# A minibinder against an Asgard longin domain

The target is a FUZ/MON1/HPS1 first longin domain-containing protein from the Asgard archaea.

Target sequence: MADDVLILKTSGVPLFAKCYGGQTCKNHPDHALQSGFLAALFSFSKEAFSSNGVKSVIFEDFKLDFKVDEENDLIVVLTNPLEEDERKIKKQLSDTHKTFVEKYHPIINSFVYNTNLFADFDQDLVKLNVVSNNAKKDLPLEKIPFWKKIFVRKK

Starting binder sequence: GTRRFRLELRFDNQSIPLDAEADDDREDLVDALASEFLDYAAAVGFDDDDGDDDDDDLRSALFAAAEWLVSFYLFRRRQ

Backbone model:
């Protein structure tokens, strides 16, 4: 099961961001997910590698897995243990993305930047078996201009 | 001791292994990782923006990516 679920616009605006991994949520560092890295890496990957963006980032102990929806400018991110089955992860990414778009399509492409509008997505994630309903923690969120500033070298 | 920070960026048709090493300075780890990003970008022909503004934008984006990766990794390992 996924430890984190993050859904954001390709611009870097977060729509949904929660940690479900219990102990791994305990000491979330300030602004780690607010750096705009995911949007930066997506844009860089499209230009540098002529690909649909990064599919995974694999660390020594865990991995991030991505699904990009260019039609809606969405990125879905799951954090999984290294040993998690890749077919299961692909299904989890697909189910998460499809359910999110079907549920929220009237507002996904609006200029609404309030994550409270997506807050009840927790129930869908549990029903889809993407996450456990353990101790939950909101991930830190940033304002939209901060994500774009990270791509511009400033002091 | 020296700490190895290893990760793999996986794309549709290729993977980029990044292997950085720092012991007591997280800034050196970020610099090493960003340097590997830049070296790979150069090898695939993406680094030719030799104007100051264009080159600075690419370098800034890669440093932000490296900084986030290191911070996220260290967060998950529980300090």
């Amino acid at each position: 099961m996924a430890d984190d679920v993050l859904i954001l616009k390709t611009s870097g605006v977060p729509l949904f961001a929660k940690c479900y991994g219990g102990q791994t949520c305990k000491n979330h560092p300030d602004h780690a997910l607010q750096s705009g890295f995911l949007a930066a890496l997506f844009s860089f990957s499209k230009e540098a590698f002529s690909s649909n963006g990064v599919k995974s980032v694999i660390f020594e102990d865990f991995k991030l897995d991505f699904k990009v929806d260019e039609e809606n400018d969405l990125i879905v991110v799951l954090t999984n243990p290294l040993e998690e089955d890749e077919r299961k992860i692909k299904k989890q990414l697909s189910d998460t993305h499809k359910t999110f778009v079907e549920k929220y399509h009237p507002i996904i492409n609006s200029f609404v930047y309030n994550t409270n509008l997506f807050a009840d997505f927790d129930q869908d994630l549990v029903k889809l078996n993407v996450v456990s309903n353990n101790a939950k923690k909101d991930l830190p969120l940033e304002k939209i201009p901060f994500w774009k500033k990270i791509f511009v070298r400033k002091k | 001791g020296t700490r190895r920070f290893r990760l793999e960026l996986r794309f549709d048709n290729q993977s980029i292994p990044l292997d950085a090493e720092a012991d007591d300075d997280r800034e050196d780890l970020v610099d090493a990782l960003a340097s590997e990003f830049l070296d790979y970008a150069a090898a695939v022909g993406f680094d030719d923006d030799d104007g100051d503004d264009d080159d600075d934008d690419l370098r800034s984006a890669l440093f932000a990516a490296a900084e986030w990766l290191v911070s996220f990794y260290l967060f998950r390992r529980r300090q």

The site combines an exposed strand edge (target Lys55 to Ile58) with a largely nonpolar surface that includes target Phe37, Leu41, Phe44, Phe49, Phe59 and Phe62. The binder pairs its first strand with that edge and lays its second helix across the surface, ending near the target's acidic Glu60 and Asp61.

All structures and binding effects described here are computed, and none has been measured. Each design is built on the running best and compared with it. Substituted residues belong to the binder, and the partners they touch belong to the target.

## The second helix

The first design changes Tyr73 to Val. The tyrosine packs against Phe59 and hydrogen-bonds to Glu60. The variant is predicted to bind about equally and is not kept. Its pose is too uncertain to show what valine does there.

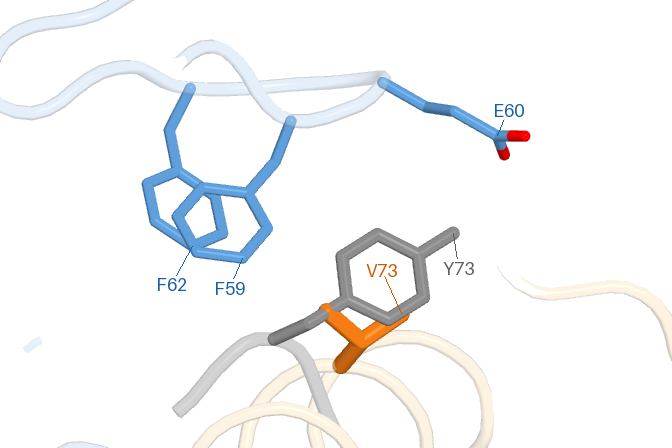
Tyr73 to Val beside target Phe59, Glu60 and Phe62, with the old side chain gray, the new one orange and target residues blue. Here and below, any dashes link polar atoms that lie close in one sampled model; the description keeps to bonds found in a majority of the models.

The next design combines Asp12 to Glu, Trp68 to Gly and Phe72 to Trp. Loop residue Asp12 forms a salt bridge with Lys55. In the helix, Trp68 lies against Ala32, Leu33, Phe37 and Leu64, and Phe72 against Leu33, Phe62 and Leu64. In sum, the predicted change is neutral, and the starting binder stays. The pose shifts, Glu12 and Gly68 make little contact, and Trp72 meets Gln34, Phe37, Leu38 and Leu64. Gains and losses may cancel.

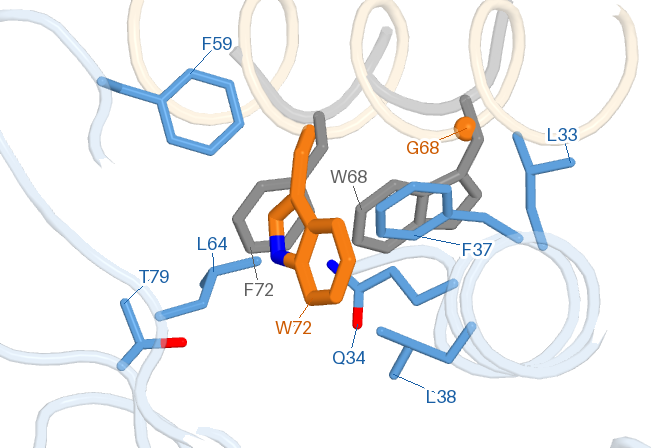
Phe72 to Trp and Trp68 to Gly near target Leu33, Gln34, Phe37, Leu38 and Leu64.

Trp68 to Gly is then made alone, removing the same packing and a hydrogen bond to the backbone of Ala32. Predicted binding goes up, and this becomes the running best. Glycine only grazes Phe37, but the binder shifts and its first strand gains contacts with Val54, Ser56 and Glu60. The bulky indole may have held it in a poorer position. The other two substitutions in the previous design apparently offset this benefit.

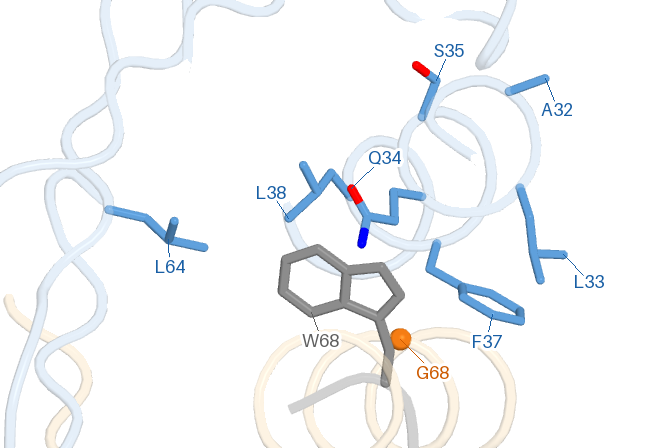
Trp68 to Gly near target Ala32, Leu33, Phe37 and Leu64.

## The strand edge and the helical face

One design joins Glu8 to Gln, Ala61 to Arg and Arg77 to His. Glu8 pairs with Ile58 through the backbone. In the second helix, Ala61 brushes Ala40 and Phe44, and Arg77 forms a salt bridge with Asp61. With these substitutions, affinity is expected to increase, and all three are kept. Gln8 preserves the pairing, His77 hydrogen-bonds to Asp61, and Arg61 reaches Ser43 and forms a salt bridge with Glu47. That new charge pair is a plausible cause, though it is not tested separately.

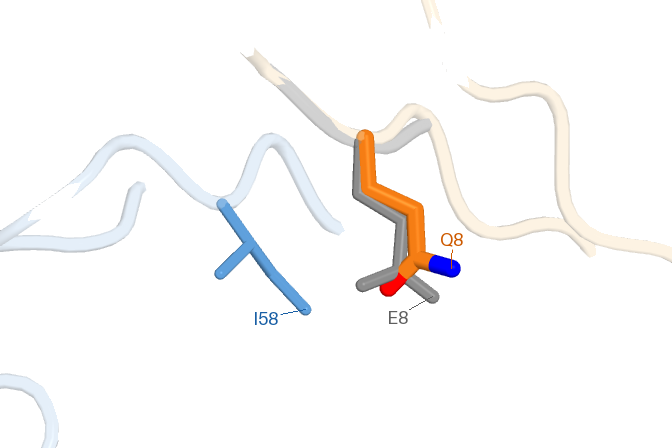
Glu8 to Gln beside target Ile58.

Phe37 to Gln alters the binder's first helix, where the ring rests on target Leu41, Phe44 and Phe49. The variant is predicted to bind about as well and is set aside. Glutamine scarcely reaches those residues, but new contacts nearby, including a hydrogen bond from binder Gln14 to the Phe49 backbone, may compensate.

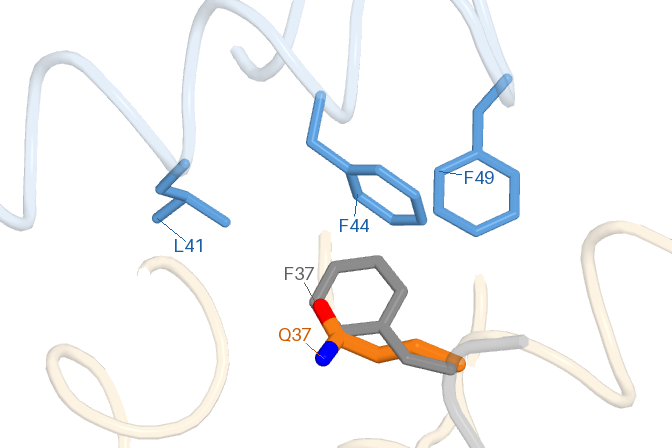
Binder Phe37 to Gln near target Leu41, Phe44 and Phe49.

Ala65 to Leu enlarges a second-helix residue that touches Leu41. The prediction is an improvement, and the leucine is carried forward. It contacts Phe37, Ala40, Leu41 and Phe44, probably filling nonpolar space that a methyl group leaves open. The gain comes even though binder Arg61 loses its hydrogen bond to Ser43.

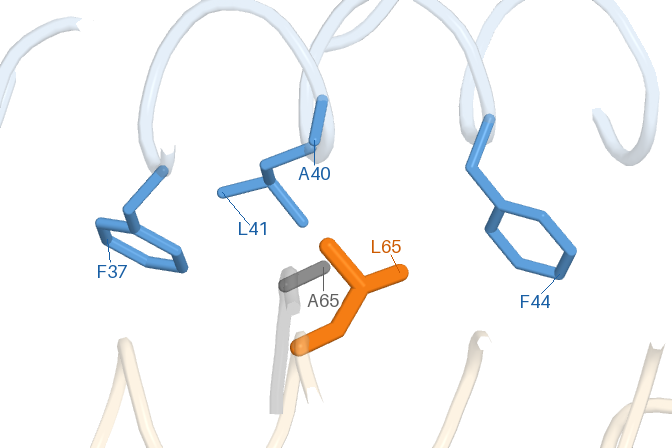
Ala65 to Leu against target Phe37, Ala40, Leu41 and Phe44.

Phe46 to Ala trims a loop residue that lies on Phe44, Glu47 and Ala48. Predicted binding stays put, as does the running best. Alanine makes no lasting contact, which suggests that the ring's packing contributes little.

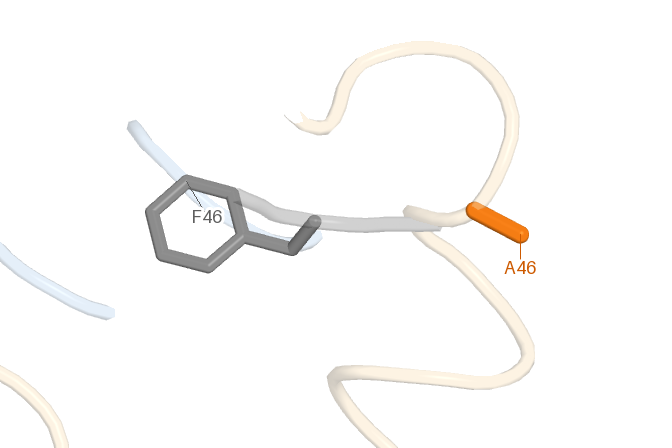
Phe46 to Ala, with the old binder overlaid on the new pose and no target residue close enough to draw.

Leu7 to Met changes a first-strand residue that packs against Phe59. Affinity is expected to decrease, so leucine stays. Methionine reaches the same ring, while contacts with Phe44 and Phe62 disappear elsewhere. Its more flexible chain may brace the interface less well.

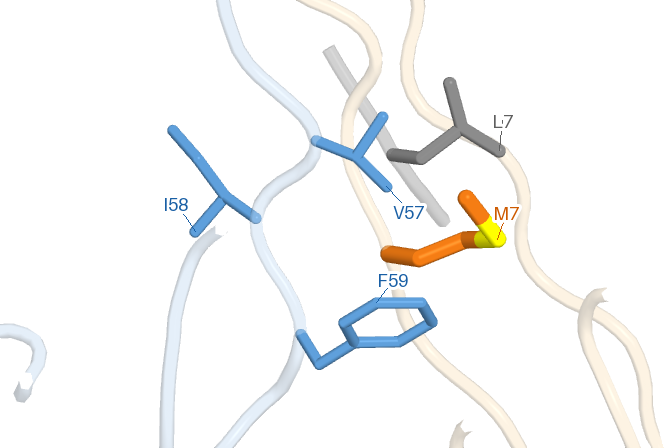
Leu7 to Met near target Val57, Ile58 and Phe59.

Leu7 to Tyr, Arg10 to Tyr and Phe72 to Ser come together. Leu7 touches Phe59, and Arg10 pairs with the backbone of Lys55 and Ser56 and forms a salt bridge with Glu86. Phe72 now sits among Gln34, Phe37, Leu38, Phe62 and Leu64. The variant is predicted to bind far worse and is dropped. No reliable pose emerges, but removing both a charge pair and a well-enclosed ring could account for the loss.

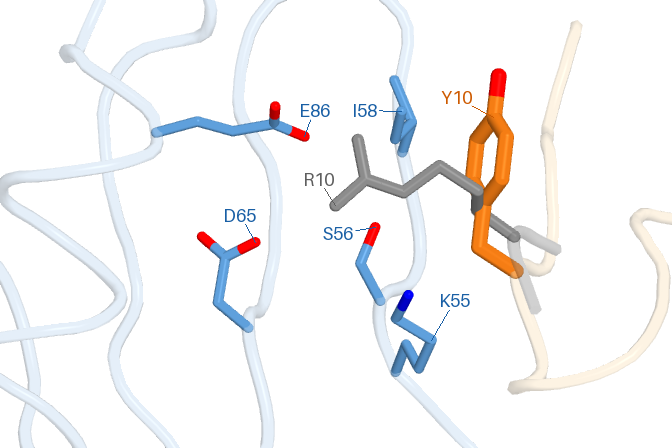
Arg10 to Tyr near target Lys55, Ser56, Ile58 and Glu86.

## Around target Phe49, Phe59 and Phe62

Another design combines Phe46 to Ala, Tyr73 to Val and Phe75 to Ser. Phe46 has the contacts described above, Tyr73 spans Phe59 and Phe62, and Phe75 lies along Asn27, His28 and Pro29. The predicted result is a setback, and none is kept. Ala46 loses contact, Val73 retains only Phe59, and Ser75 keeps just a backbone hydrogen bond to Asn27. Since Ala46 alone is neutral, the two lost helix rings are the likelier cause.

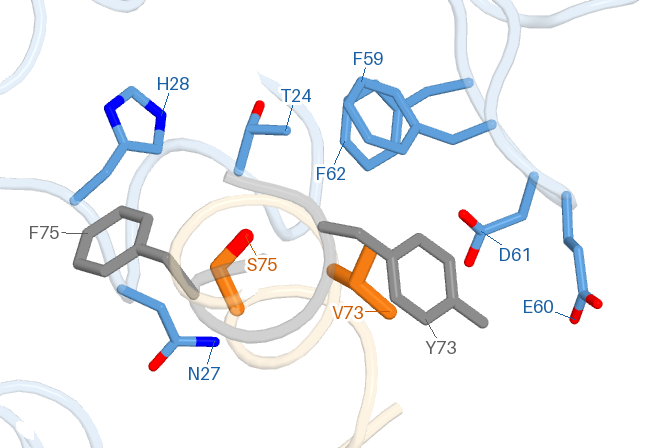
Phe75 to Ser and Tyr73 to Val near target Asn27, His28, Phe59 and Phe62.

Arg10 to Glu is next combined with Phe11 to Asn and Phe75 to His. Arg10 engages the strand edge and Glu86, Phe11 nestles among Ser45, Phe49, Ser50, Gly53 and Val54, and Phe75 covers Asn27 to Pro29. Predicted binding goes down, and the design is discarded. His75 keeps the packing and adds hydrogen bonds. Glu10 retains the backbone pairing but loses the salt bridge, while Asn11 packs only on Phe49 and bonds to the Asn52 backbone. The reversed charge and reduced burial may both cost something.

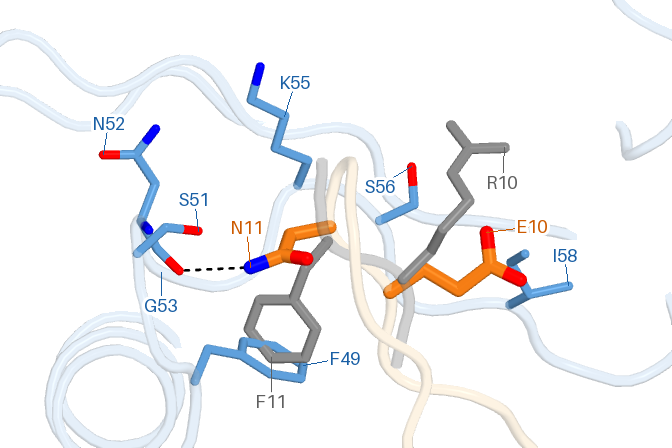
Arg10 to Glu and Phe11 to Asn near target Phe49, Asn52, Lys55, Ser56 and Ile58.

Tyr73 to Ile replaces the ring spanning Phe59 and Phe62. Affinity is expected to fall, so tyrosine remains. Like valine in the current background, isoleucine reaches only Phe59. The ring's longer reach seems to matter now, although valine was tolerated in the starting binder.

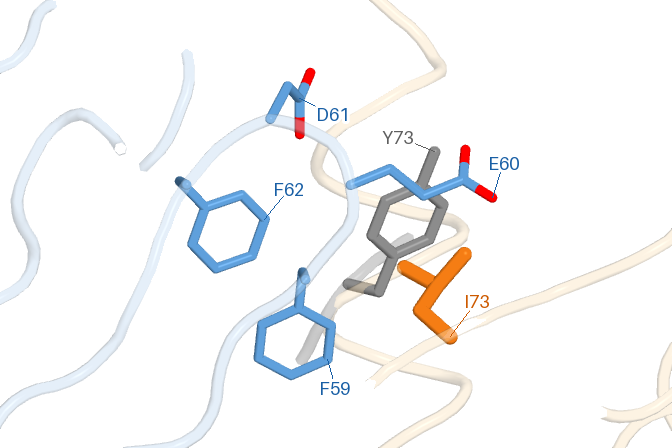
Tyr73 to Ile near target Phe59, Glu60 and Phe62.

The following design makes Leu7 to Phe, Gln8 to Glu and Phe72 to Tyr. Leu7 touches Phe59, Gln8 pairs with Ile58, and Phe72 occupies the pocket between Phe37 and Phe62. The variant is predicted to bind better and becomes the running best. Phe7 contacts Phe59 and Glu60, and the restored Glu8 keeps the pairing. Tyr72 retains the pocket, adds Phe59 and hydrogen-bonds to Gln34. Its hydroxyl plausibly suits a nonpolar pocket with a polar rim, but the credit cannot be divided.

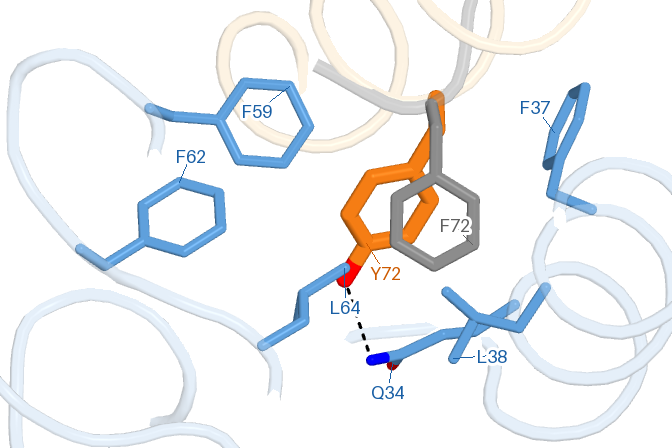
Phe72 to Tyr among target Gln34, Phe37, Leu38, Phe59, Phe62 and Leu64, with the old binder overlaid on the new pose.

Arg76 to Val changes a residue near the helix end that hydrogen-bonds to Thr24 and packs on Phe62. The prediction is an improvement, and valine is kept. It touches Gln23 and Phe62, and its backbone bonds to Asn27. A compact nonpolar group may fit here at less cost than a long, charged one.

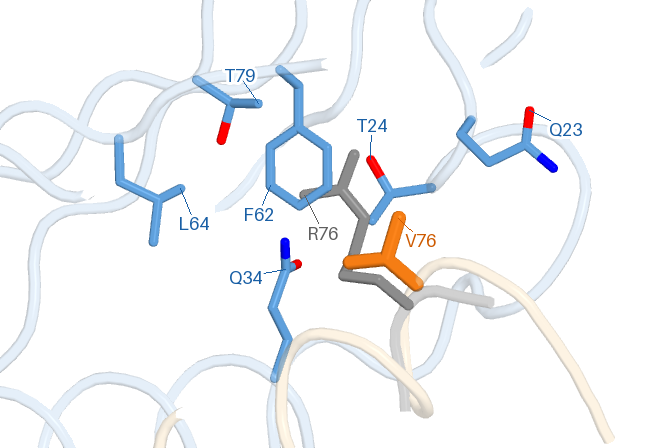
Arg76 to Val near target Gln23, Thr24 and Phe62.

Phe11 to Trp, Asp12 to Tyr and Tyr72 to Trp are then made together. Phe11 packs between Ser45, Phe49, Gly53 and Val54, Asp12 pairs with Lys55, and Tyr72 fills its pocket while bonding to Gln34. Predicted binding falls sharply, and the design is dropped. Both tryptophans keep the old packing partners, and Trp11 even bonds to Ser45. However, the pose shifts, and the Lys55 salt bridge and Gln34 hydrogen bond vanish. The larger rings may push the binder out of place.

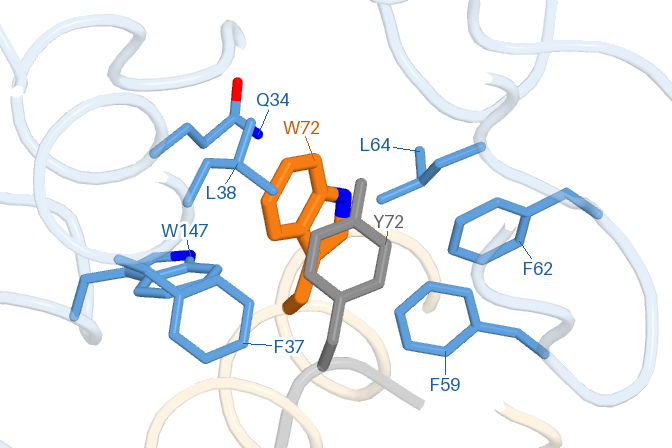
Tyr72 to Trp among target Gln34, Phe37, Leu38, Phe59, Phe62, Leu64 and Trp147.

Leu69 to Ala shortens a mid-helix residue that rests on Leu41 and Phe59. Affinity is expected to decrease greatly, so leucine stays. Alanine touches only Phe37, and the binder shifts, losing a salt bridge between its Arg3 and Glu60. Leucine likely acts as a central support between the target's helix and its Phe59 loop.

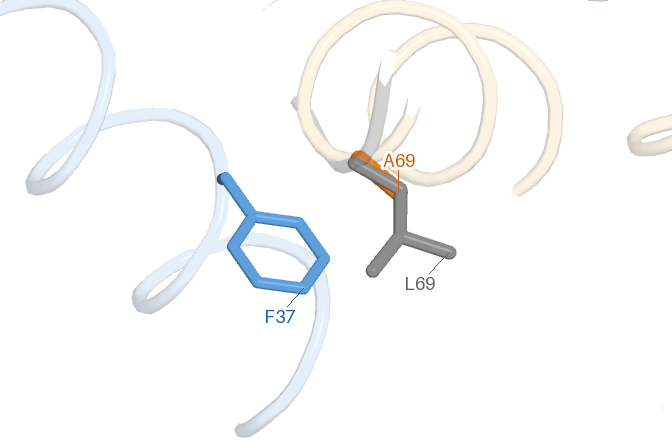
Leu69 to Ala near target Phe37, with the old binder overlaid on the new pose.

## The binder's loops

Asn13 to Glu alters a residue with no stable target contact. The variant is predicted to bind about equally and is not kept. Glutamate also finds no partner, so its charge seems to matter little.

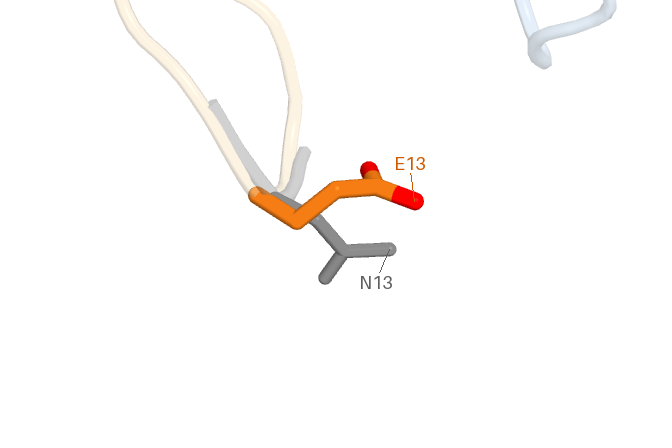
Asn13 to Glu, with no target residue close enough to draw.

Gly51 to Phe changes another loop residue without a lasting contact. The predicted change is neutral, and glycine stays. The ring only skims Ala48, probably burying too little surface to help.

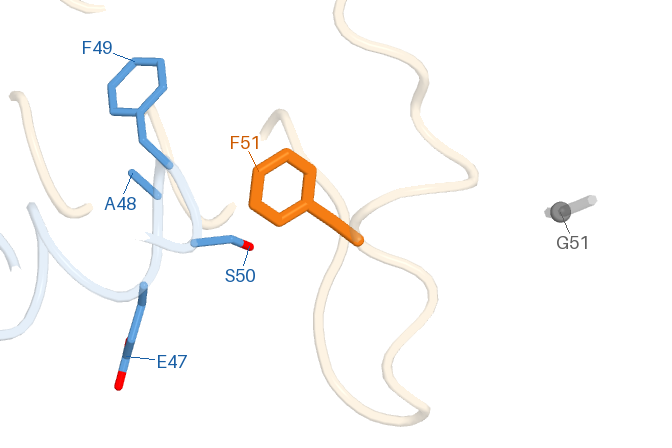
Gly51 to Phe near target Glu47, Ala48, Phe49 and Ser50, with the old binder overlaid on the new pose.

## The whole interface

The overall best is the design that introduces Val76. It also carries Phe7, Arg61, Leu65, Gly68, Tyr72 and His77. It is predicted to bind far better than the starting binder, with a confidently modelled interface.

Final binder sequence: GTRRFRFELRFDNQSIPLDAEADDDREDLVDALASEFLDYAAAVGFDDDDGDDDDDDLRSRLFALAEGLVSYYLFVHRQ

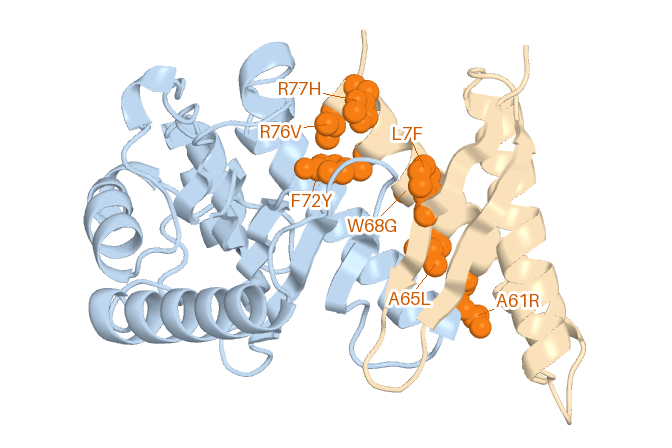
The whole final complex, with the target pale blue, the binder pale orange and the side chains that differ from the start as orange spheres.

The predictions favor a binder that pairs with the target's strand edge and fits its second helix closely over the nonpolar surface. In that helix, the clearest evidence supports leucine at 65 and 69, glycine over tryptophan at 68, tyrosine at 73 and a compact valine at 76.

Combined substitutions give more tentative support to tyrosine at binder position 72, within reach of target Gln34, and to phenylalanine at 7 and 11, against target Phe59 and Phe49. They also favor polar partners for the target's charges: binder Arg10 for Glu86, Asp12 for Lys55 and Arg61 near Glu47. Binder positions 13, 37, 46 and 51 tolerate the substitutions tried.

The predictions argue against shrinking Leu69, putting methionine at 7 or replacing Tyr73 with a branched aliphatic residue. Less certainly, they argue against removing the charge at 10, stripping the ring from 72 or crowding positions 11, 12 and 72 with larger rings.